Researcher: How does a small helical binder fill a greasy cleft while also suiting the charged and polar side chains around its rim? The target is a hemoglobin from Bacteroidota.

Its sequence: MTIQEINIVKRTWKLLRDVDPQLLGDVFYRRLFLTYPSVRPMFREPMTTQYHKFVDMLSLIVSRIDRPEEVMSEIAQLAQRHERYGVKPEHYPVVGETLLWTLEQGLGNQWNNDVKQAWEACYQTLVQAMLEKA

The starting 63-residue minibinder: SKLTEKEIENITKFFRSLAENRDKLSKEEQLFAMFFANVYLFILGAQGIKNKEALQAIVDVFQ

Predicted structure:
């Protein structure tokens, strides 16, 4: 990622967190449950708990994206620890589209092509970490 | 491209292992495990996959 892309990701994430830190989790899980209604009753904790965890997850990614080697190392260790997985390159585009769609809903008028490209680059950094040991 | 039965089996084993070993994962590893769990729920839902074992293994990552 370029320095400009890293700065865009960190600024837009801070905007989401400062205005409505639970918005992204709510939007993400609402889309999941519209796509997959039968999964909703399998979640036993209150959804606010899941929103906090979702925000924590993205905060971790954003906090580490200026040091991508650390992110790649953590992902690679997780993948090695739990045996080889059936995760393939063709699965990642639908994942990225879902994440970007969620961010677009959360950012609204702050979403533009530069923001989209920065978050795509962030997602591709995670994908490279997952595929490095395939 | 639709997930194959073998791919679904591998995904199930992966998420089952993460959930069973949650207390051995760092906080960061748990958060990354949740990221992939969320994403694969979307993939399974979008593809109309109704495999109960896969769904349960993925949801168990969330507690």
């Amino acid at each position: 990622m370029t320095i400009q892309e890293i700065n865009i990701v960190k600024r837009t994430w801070k905007l989401l967190r400062d205005v409505d830190p639970q918005l992204l989790g709510d939007v993400f899980y609402r889309r999941l449950f519209l796509t997959y209604p039968s999964v909703r009753p399998m979640f036993r904790e209150p959804m606010t708990t899941q929103y906090h965890k979702f925000v924590d997850m993205l905060s971790l990614i954003v906090s580490r994206i200026d040091r991508p080697e650390e992110v790649m190392s953590e992902i690679a260790q997780l993948a090695q620890r739990h045996e080889r997985y059936g995760v393939k390159p063709e699965h990642y585009p639908v994942v990225g589209e879902t994440l970007l769609w969620t961010l677009e809903q959360g950012l609204g008028n702050q979403w533009n092509n530069d923001v989209k490209q920065a978050w795509e680059a962030c997602y591709q950094t995670l994908v490279q970490a997952m595929l490095e040991k395939a | 491209s639709k997930l194959t039965e073998k791919e679904i089996e591998n995904i199930t084993k992966f998420f089952r292992s993460l959930a069973e070993n949650r207390d051995k994962l760092s906080k960061e590893e748990q958060l990354f495990a949740m990221f992939f769990a969320n994403v694969y729920l979307f993939i399974l839902g979008a593809q109309g996959i109704k495999n109960k074992e896969a769904l349960q293994a993925i949801v168990d990552v969330f507690q």

Modeller: Every structure and binding change here is a computed prediction, not a measurement. Mutations are always in the binder, and each variant is compared with the parent sequence, the best design so far.

Researcher: What does tyrosine in place of Leu18 do? That first-helix leucine rests on target Leu78.

Modeller: Predicted binding is about the same, so leucine stays. Tyrosine finds no steady partner, suggesting that the Leu78 contact contributes little.

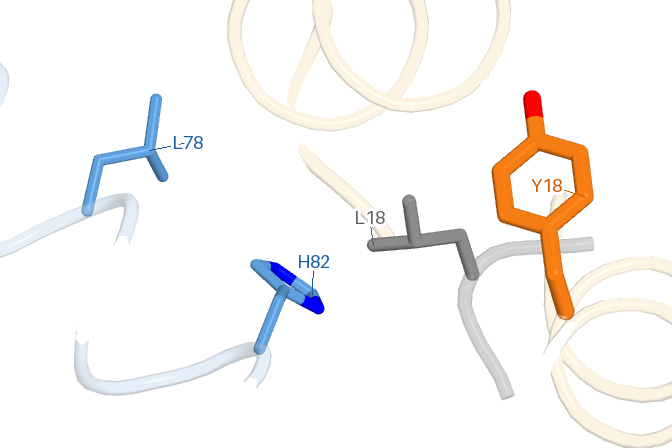
Tyrosine (orange) in place of Leu18 (gray), with target Leu78 and His82 in blue. In every panel, a dashed line is a polar contact in that particular model; a bond that most other predictions lack is treated as absent in the text.

Researcher: And arginine in place of Phe42, which lies in the second helix against target Phe28, Arg31, Leu32 and Thr98?

Modeller: Predicted binding is far weaker, and the variant is dropped. It has no reliable pose, but burying a charge among mostly nonpolar groups, near target Arg31, is probably costly.

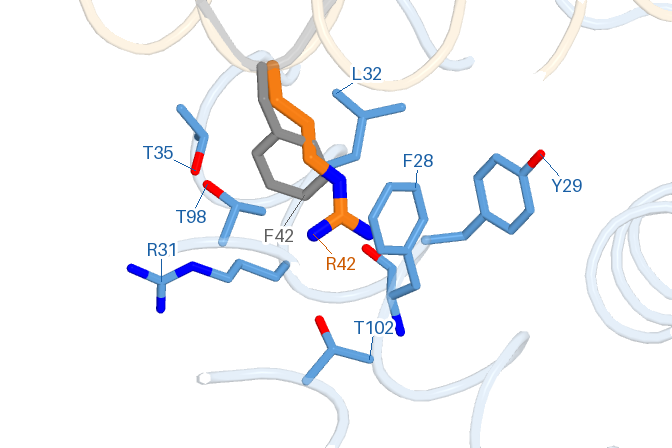
Arginine in place of Phe42, overlaid on the parent pose by target Phe28, Arg31, Leu32 and Thr98.

Researcher: What about arginine in place of Gln63, the terminal residue that grazes target Glu45 and Lys53?

Modeller: The two are level by the score, so glutamine remains. Arginine hydrogen-bonds to the backbone of target Met42 but lies against target Arg44, where repulsion may cancel the benefit.

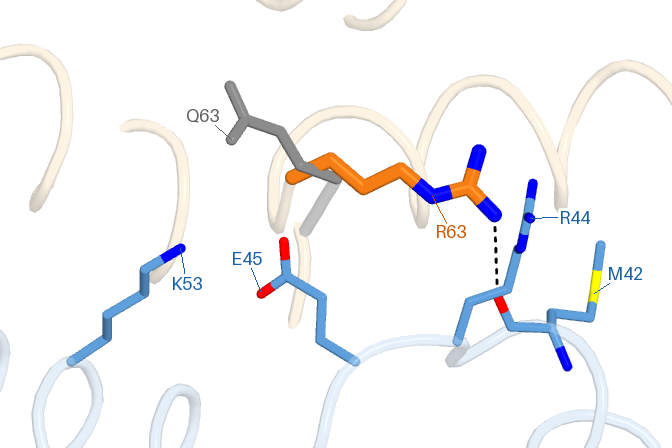
Arginine in place of Gln63, with target Met42, Arg44, Glu45 and Lys53.

Researcher: Asn10, in the first helix, has no steady target contact. How does glutamate fare in its place?

Modeller: Predicted binding hardly moves, and it isn't kept. Glutamate forms a salt bridge with target Arg84, but such pairs often only repay the cost of shedding water.

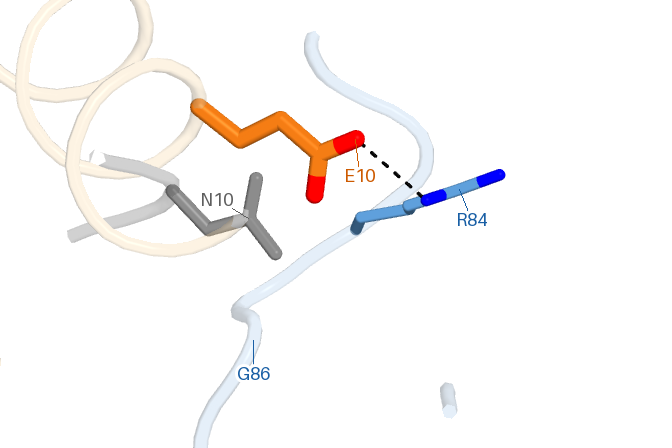
Glutamate in place of Asn10, with target Arg84 and Gly86.

Researcher: And glutamate in place of Asn21, also without a steady partner on that helix?

Modeller: It is expected to make no real difference, so asparagine stays. A salt bridge to target Arg81 appears, perhaps again offset by lost hydration.

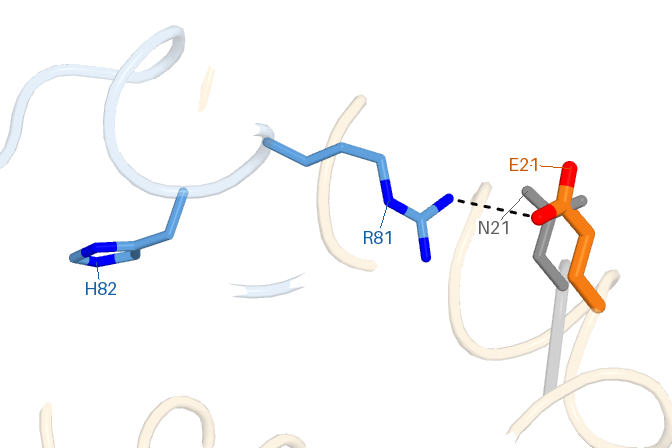
Glutamate in place of Asn21, with target Arg81 and His82.

Researcher: What about threonine in place of Lys24, which brushes target Arg81 from the end of the first helix?

Modeller: The variant ties by the score and is set aside. Threonine makes no lasting contact, so this position seems peripheral.

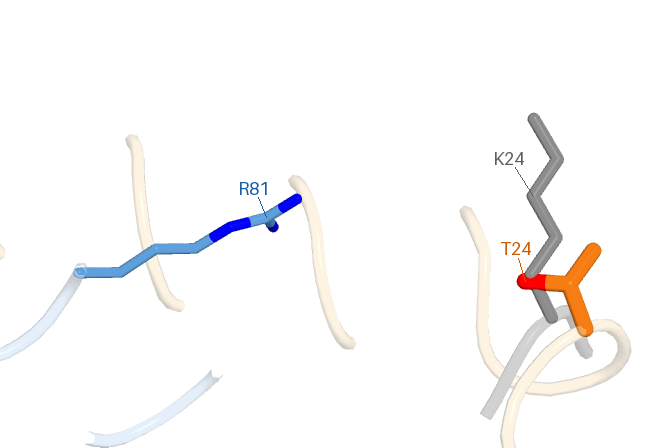
Threonine in place of Lys24, with target Arg81.

Researcher: In the second helix, Leu41 nestles against target Leu32, Val39 and Phe43. What does tryptophan do in its place?

Modeller: It is expected to hurt, so leucine stays. The pose is uncertain, though the double ring may be too bulky for that space.

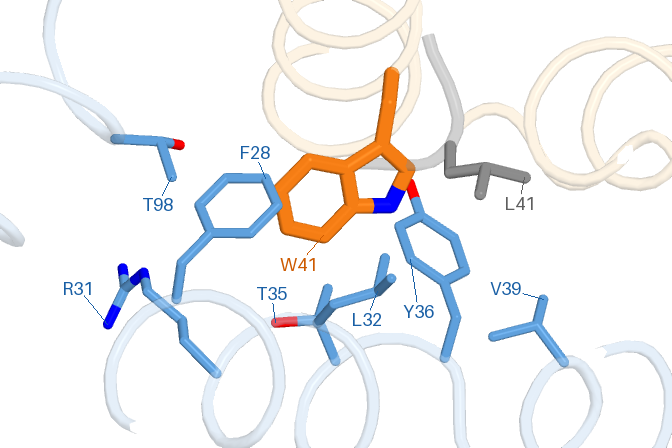
Tryptophan in place of Leu41, with target Leu32, Tyr36 and Val39.

Researcher: And arginine in place of Leu41, against the same patch?

Modeller: That is predicted to weaken binding greatly and is discarded. No dependable pose emerges; presumably this nonpolar patch tolerates charge even less than bulk.

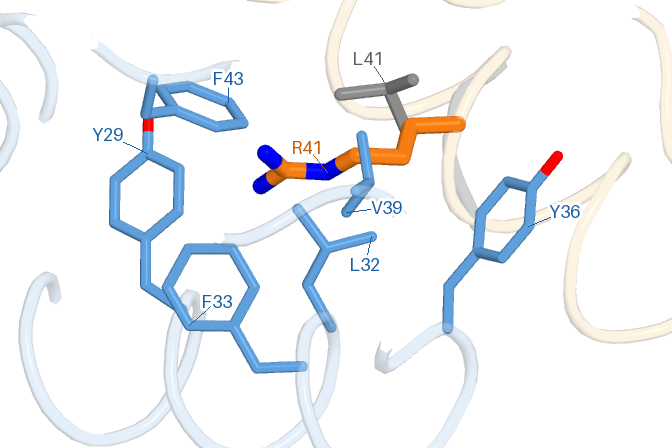
Arginine in place of Leu41, overlaid on the parent pose by target Leu32, Val39 and Phe43.

Researcher: One turn along, Gly45 only skims target Thr35 and Tyr36. What about phenylalanine in its place?

Modeller: Predicted binding is essentially unchanged, and the parent sequence stands. The ring settles on both residues, but binder Leu41 loses target Phe43 and binder Leu44 loses target Tyr36, so gains and losses may balance.

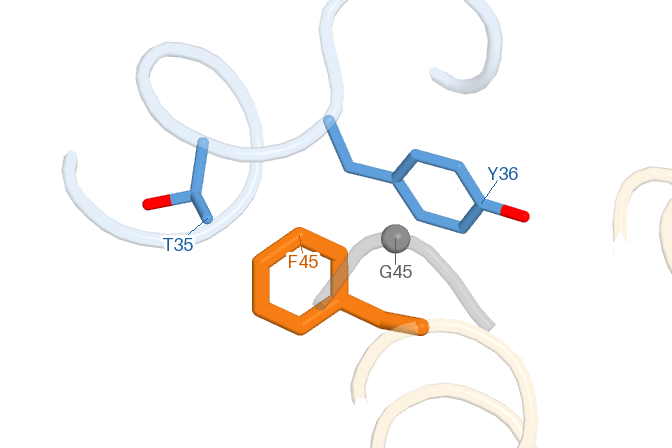
Phenylalanine in place of Gly45, with target Thr35 and Tyr36.

Researcher: How does tryptophan fare in place of Leu25, a loop residue with no steady target contact?

Modeller: It is inferior by the score and isn't kept. With no trustworthy pose, contacts can't explain the loss.

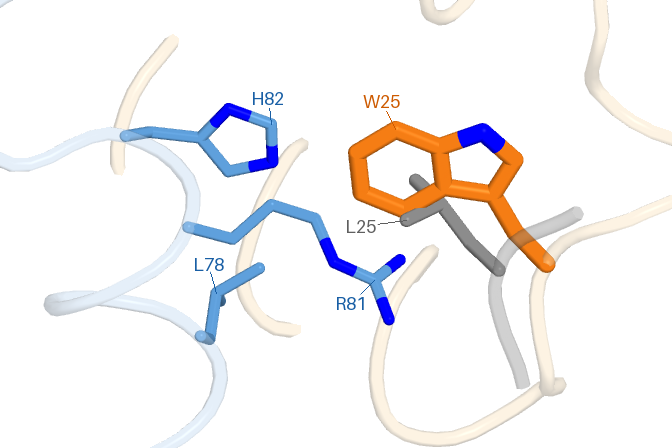
Tryptophan in place of Leu25, with target Leu78, Arg81 and His82.

Researcher: Consider histidine in place of Phe14 together with isoleucine in place of Leu55. Phe14, in the first helix, touches target His82 and Tyr85; Leu55, in the third, touches target Tyr36 and Met42.

Modeller: Together they leave predicted binding about level, and neither is adopted. Histidine loses both contacts, while isoleucine keeps its partners and adds target Val39. The effects may cancel, or both may be small.

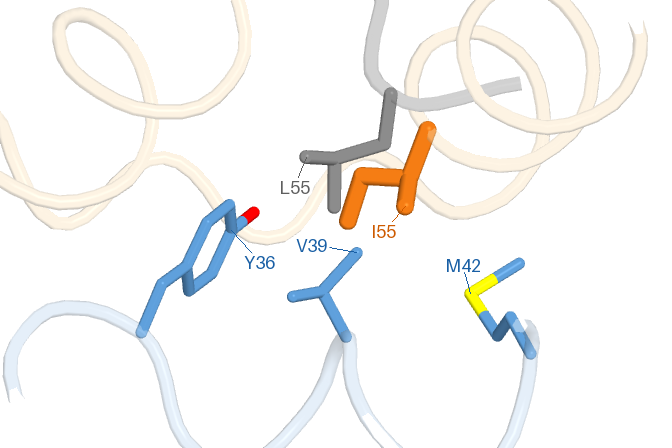
Isoleucine in place of Leu55, with target Tyr36, Val39 and Met42.

Researcher: What about leucine in place of Gly45, the glycine skimming target Thr35 and Tyr36?

Modeller: Predicted binding is far stronger, and this becomes the parent sequence. Leucine rests on target Tyr36. Elsewhere, binder Leu3 shifts from target His91 to Gly86 and Val87, binder Ile11 meets target Tyr85, and the salt bridge from binder Glu7 to target Lys88 disappears. Leucine may fill a gap in a way that reseats the whole binder.

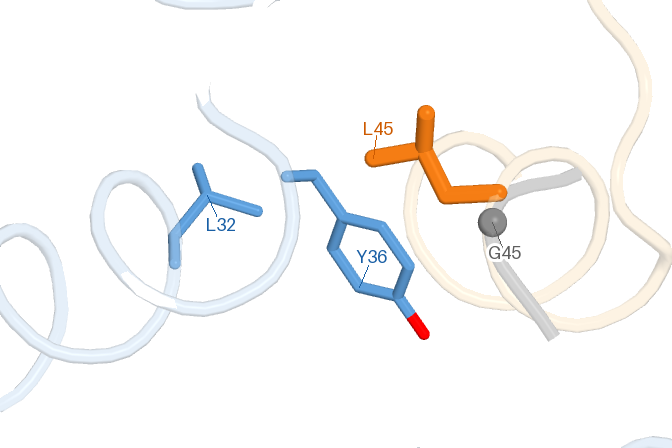
Leucine in place of Gly45, with the old binder overlaid on the new pose by target Leu32 and Tyr36.

Researcher: In this parent, Asn10 touches target Tyr85. What does aspartate do in its place?

Modeller: It is expected neither to help nor to hurt, so asparagine remains. Aspartate keeps that contact, and as with glutamate, negative charge seems to matter little here.

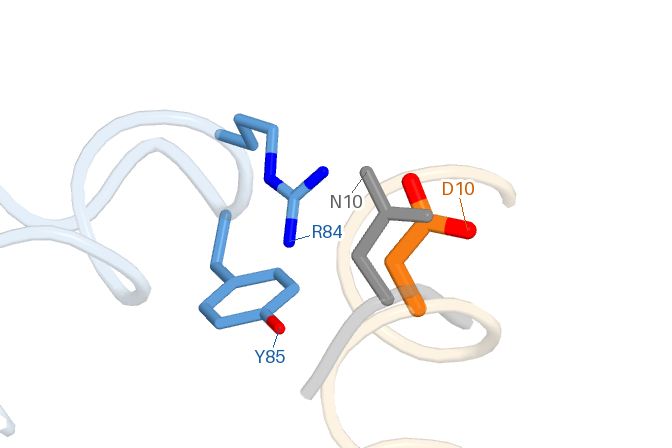
Aspartate in place of Asn10, with target Arg84 and Tyr85.

Researcher: And tyrosine in place of Leu45, which rests on target Tyr36?

Modeller: The variant is far inferior by the score, so leucine stays. Tyrosine reaches target Thr35 and Tyr36, but binder Leu3 and Glu7 lose contacts along target Tyr85 to Val87. Given phenylalanine's result too, an aromatic ring probably seats the binder less well than leucine.

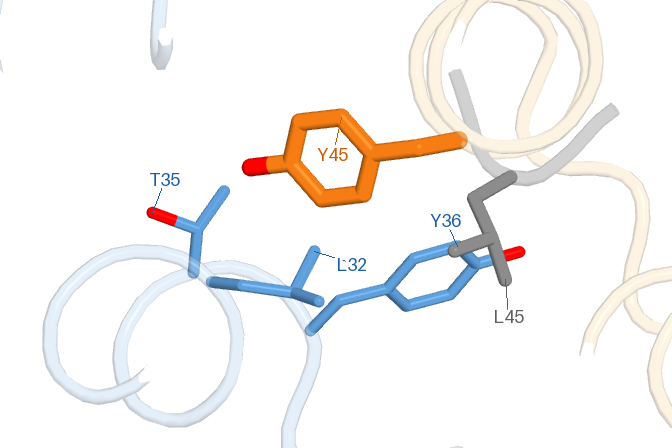
Tyrosine in place of Leu45, with target Leu32, Thr35 and Tyr36.

Researcher: What about isoleucine in place of that Leu45, plus glycine in place of Asp60, a third-helix residue salt-bridged to target Arg44?

Modeller: The pair is predicted to weaken binding sharply and is dropped. Isoleucine still touches target Tyr36, but the salt bridge is gone. That loss, glycine loosening the helix, or isoleucine's branching near the backbone could be responsible; this variant can't separate them.

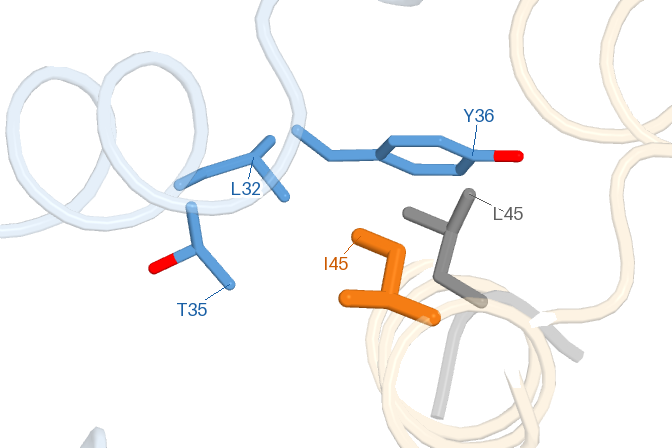
Isoleucine in place of Leu45, with target Leu32, Thr35 and Tyr36.

Researcher: Phe62, in the third helix, leans on target Phe43, and its backbone hydrogen-bonds to target Lys53. How does isoleucine fare in its place?

Modeller: It is expected to help, and joins the parent sequence. Isoleucine keeps the Phe43 contact, with its backbone now bonding to target Gln50. Binder Asn38 gains a hydrogen bond to target Tyr29, while binder Leu41 and Leu45 reach target Phe43 and Val39, respectively. The smaller side chain may let the second helix settle closer.

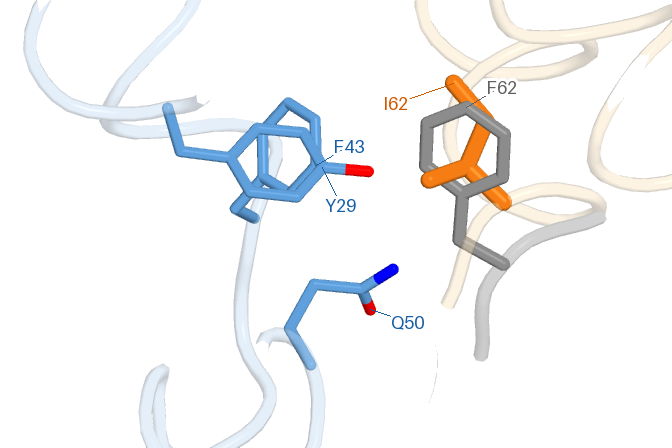
Isoleucine in place of Phe62, with target Tyr29, Phe43 and Gln50.

Researcher: And leucine in place of Phe42 with asparagine in place of Gln63? Phe42 now contacts target Phe28, Leu32, Val95 and Thr98. Gln63 touches target Phe43 and hydrogen-bonds with target Arg44, Glu45 and Lys53.

Modeller: This variant is superior by the score, and both mutations are kept. Leucine holds the same partners. Asparagine hydrogen-bonds to target Gln50 and the backbone of target Met42 and Arg44, though binder Ile62 loses its bond to Gln50. A better pocket fit or a better anchored tail could explain it, but neither mutation can be credited alone.

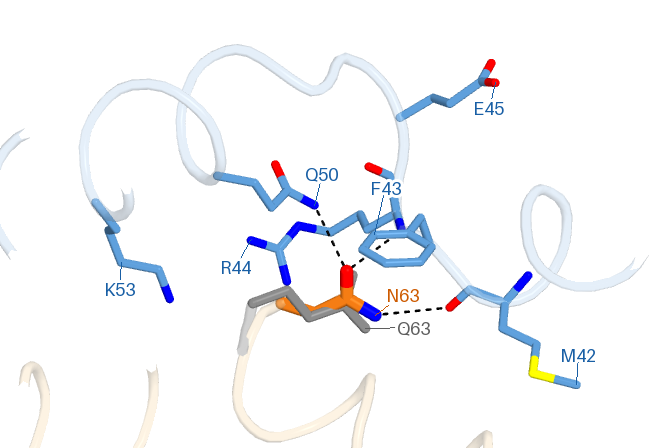
Asparagine in place of Gln63, with target Met42, Phe43, Arg44, Gln50 and Lys53.

Researcher: Which design is best overall?

Modeller: That one, carrying Leu42, Leu45, Ile62 and Asn63. Its predicted binding is far stronger than the starting design's, and its interface is modelled with confidence.

Its sequence: SKLTEKEIENITKFFRSLAENRDKLSKEEQLFAMFFANVYLLILLAQGIKNKEALQAIVDVIN

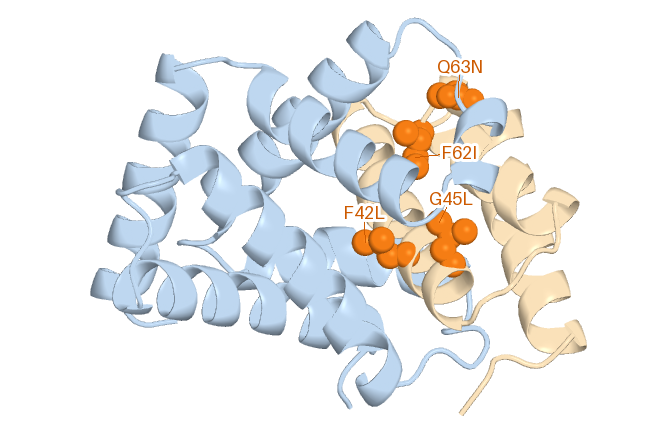
The final complex, with the target pale blue, the binder pale orange and side chains that differ from the start as orange spheres.

Researcher: So what does this target want from a binder?

Modeller: The predictions favor a largely hydrophobic second helix in the cleft. Binder Leu31, Phe32, Phe35 and Phe36 cover target Met57, Leu60, Ile75 and Met130, although no variant probes them. Leucines at binder positions 41, 42 and 45 suit the wall formed by target Phe28, Leu32, Tyr36 and Phe43, with the clearest gain at 45. At the tail, the predictions favor isoleucine at 62, and possibly a short hydrogen-bonding side chain at 63. Polar support comes from binder Glu28 pairing with target Arg64, and binder Asn38 with target Tyr29.

They disfavor arginine at binder positions 41 and 42, tryptophan at 25 and 41, and aromatic rings instead of leucine at 45. Extra salt bridges at the rim bring little predicted benefit, so the fit of nonpolar side chains appears to matter more than added charge or sheer size.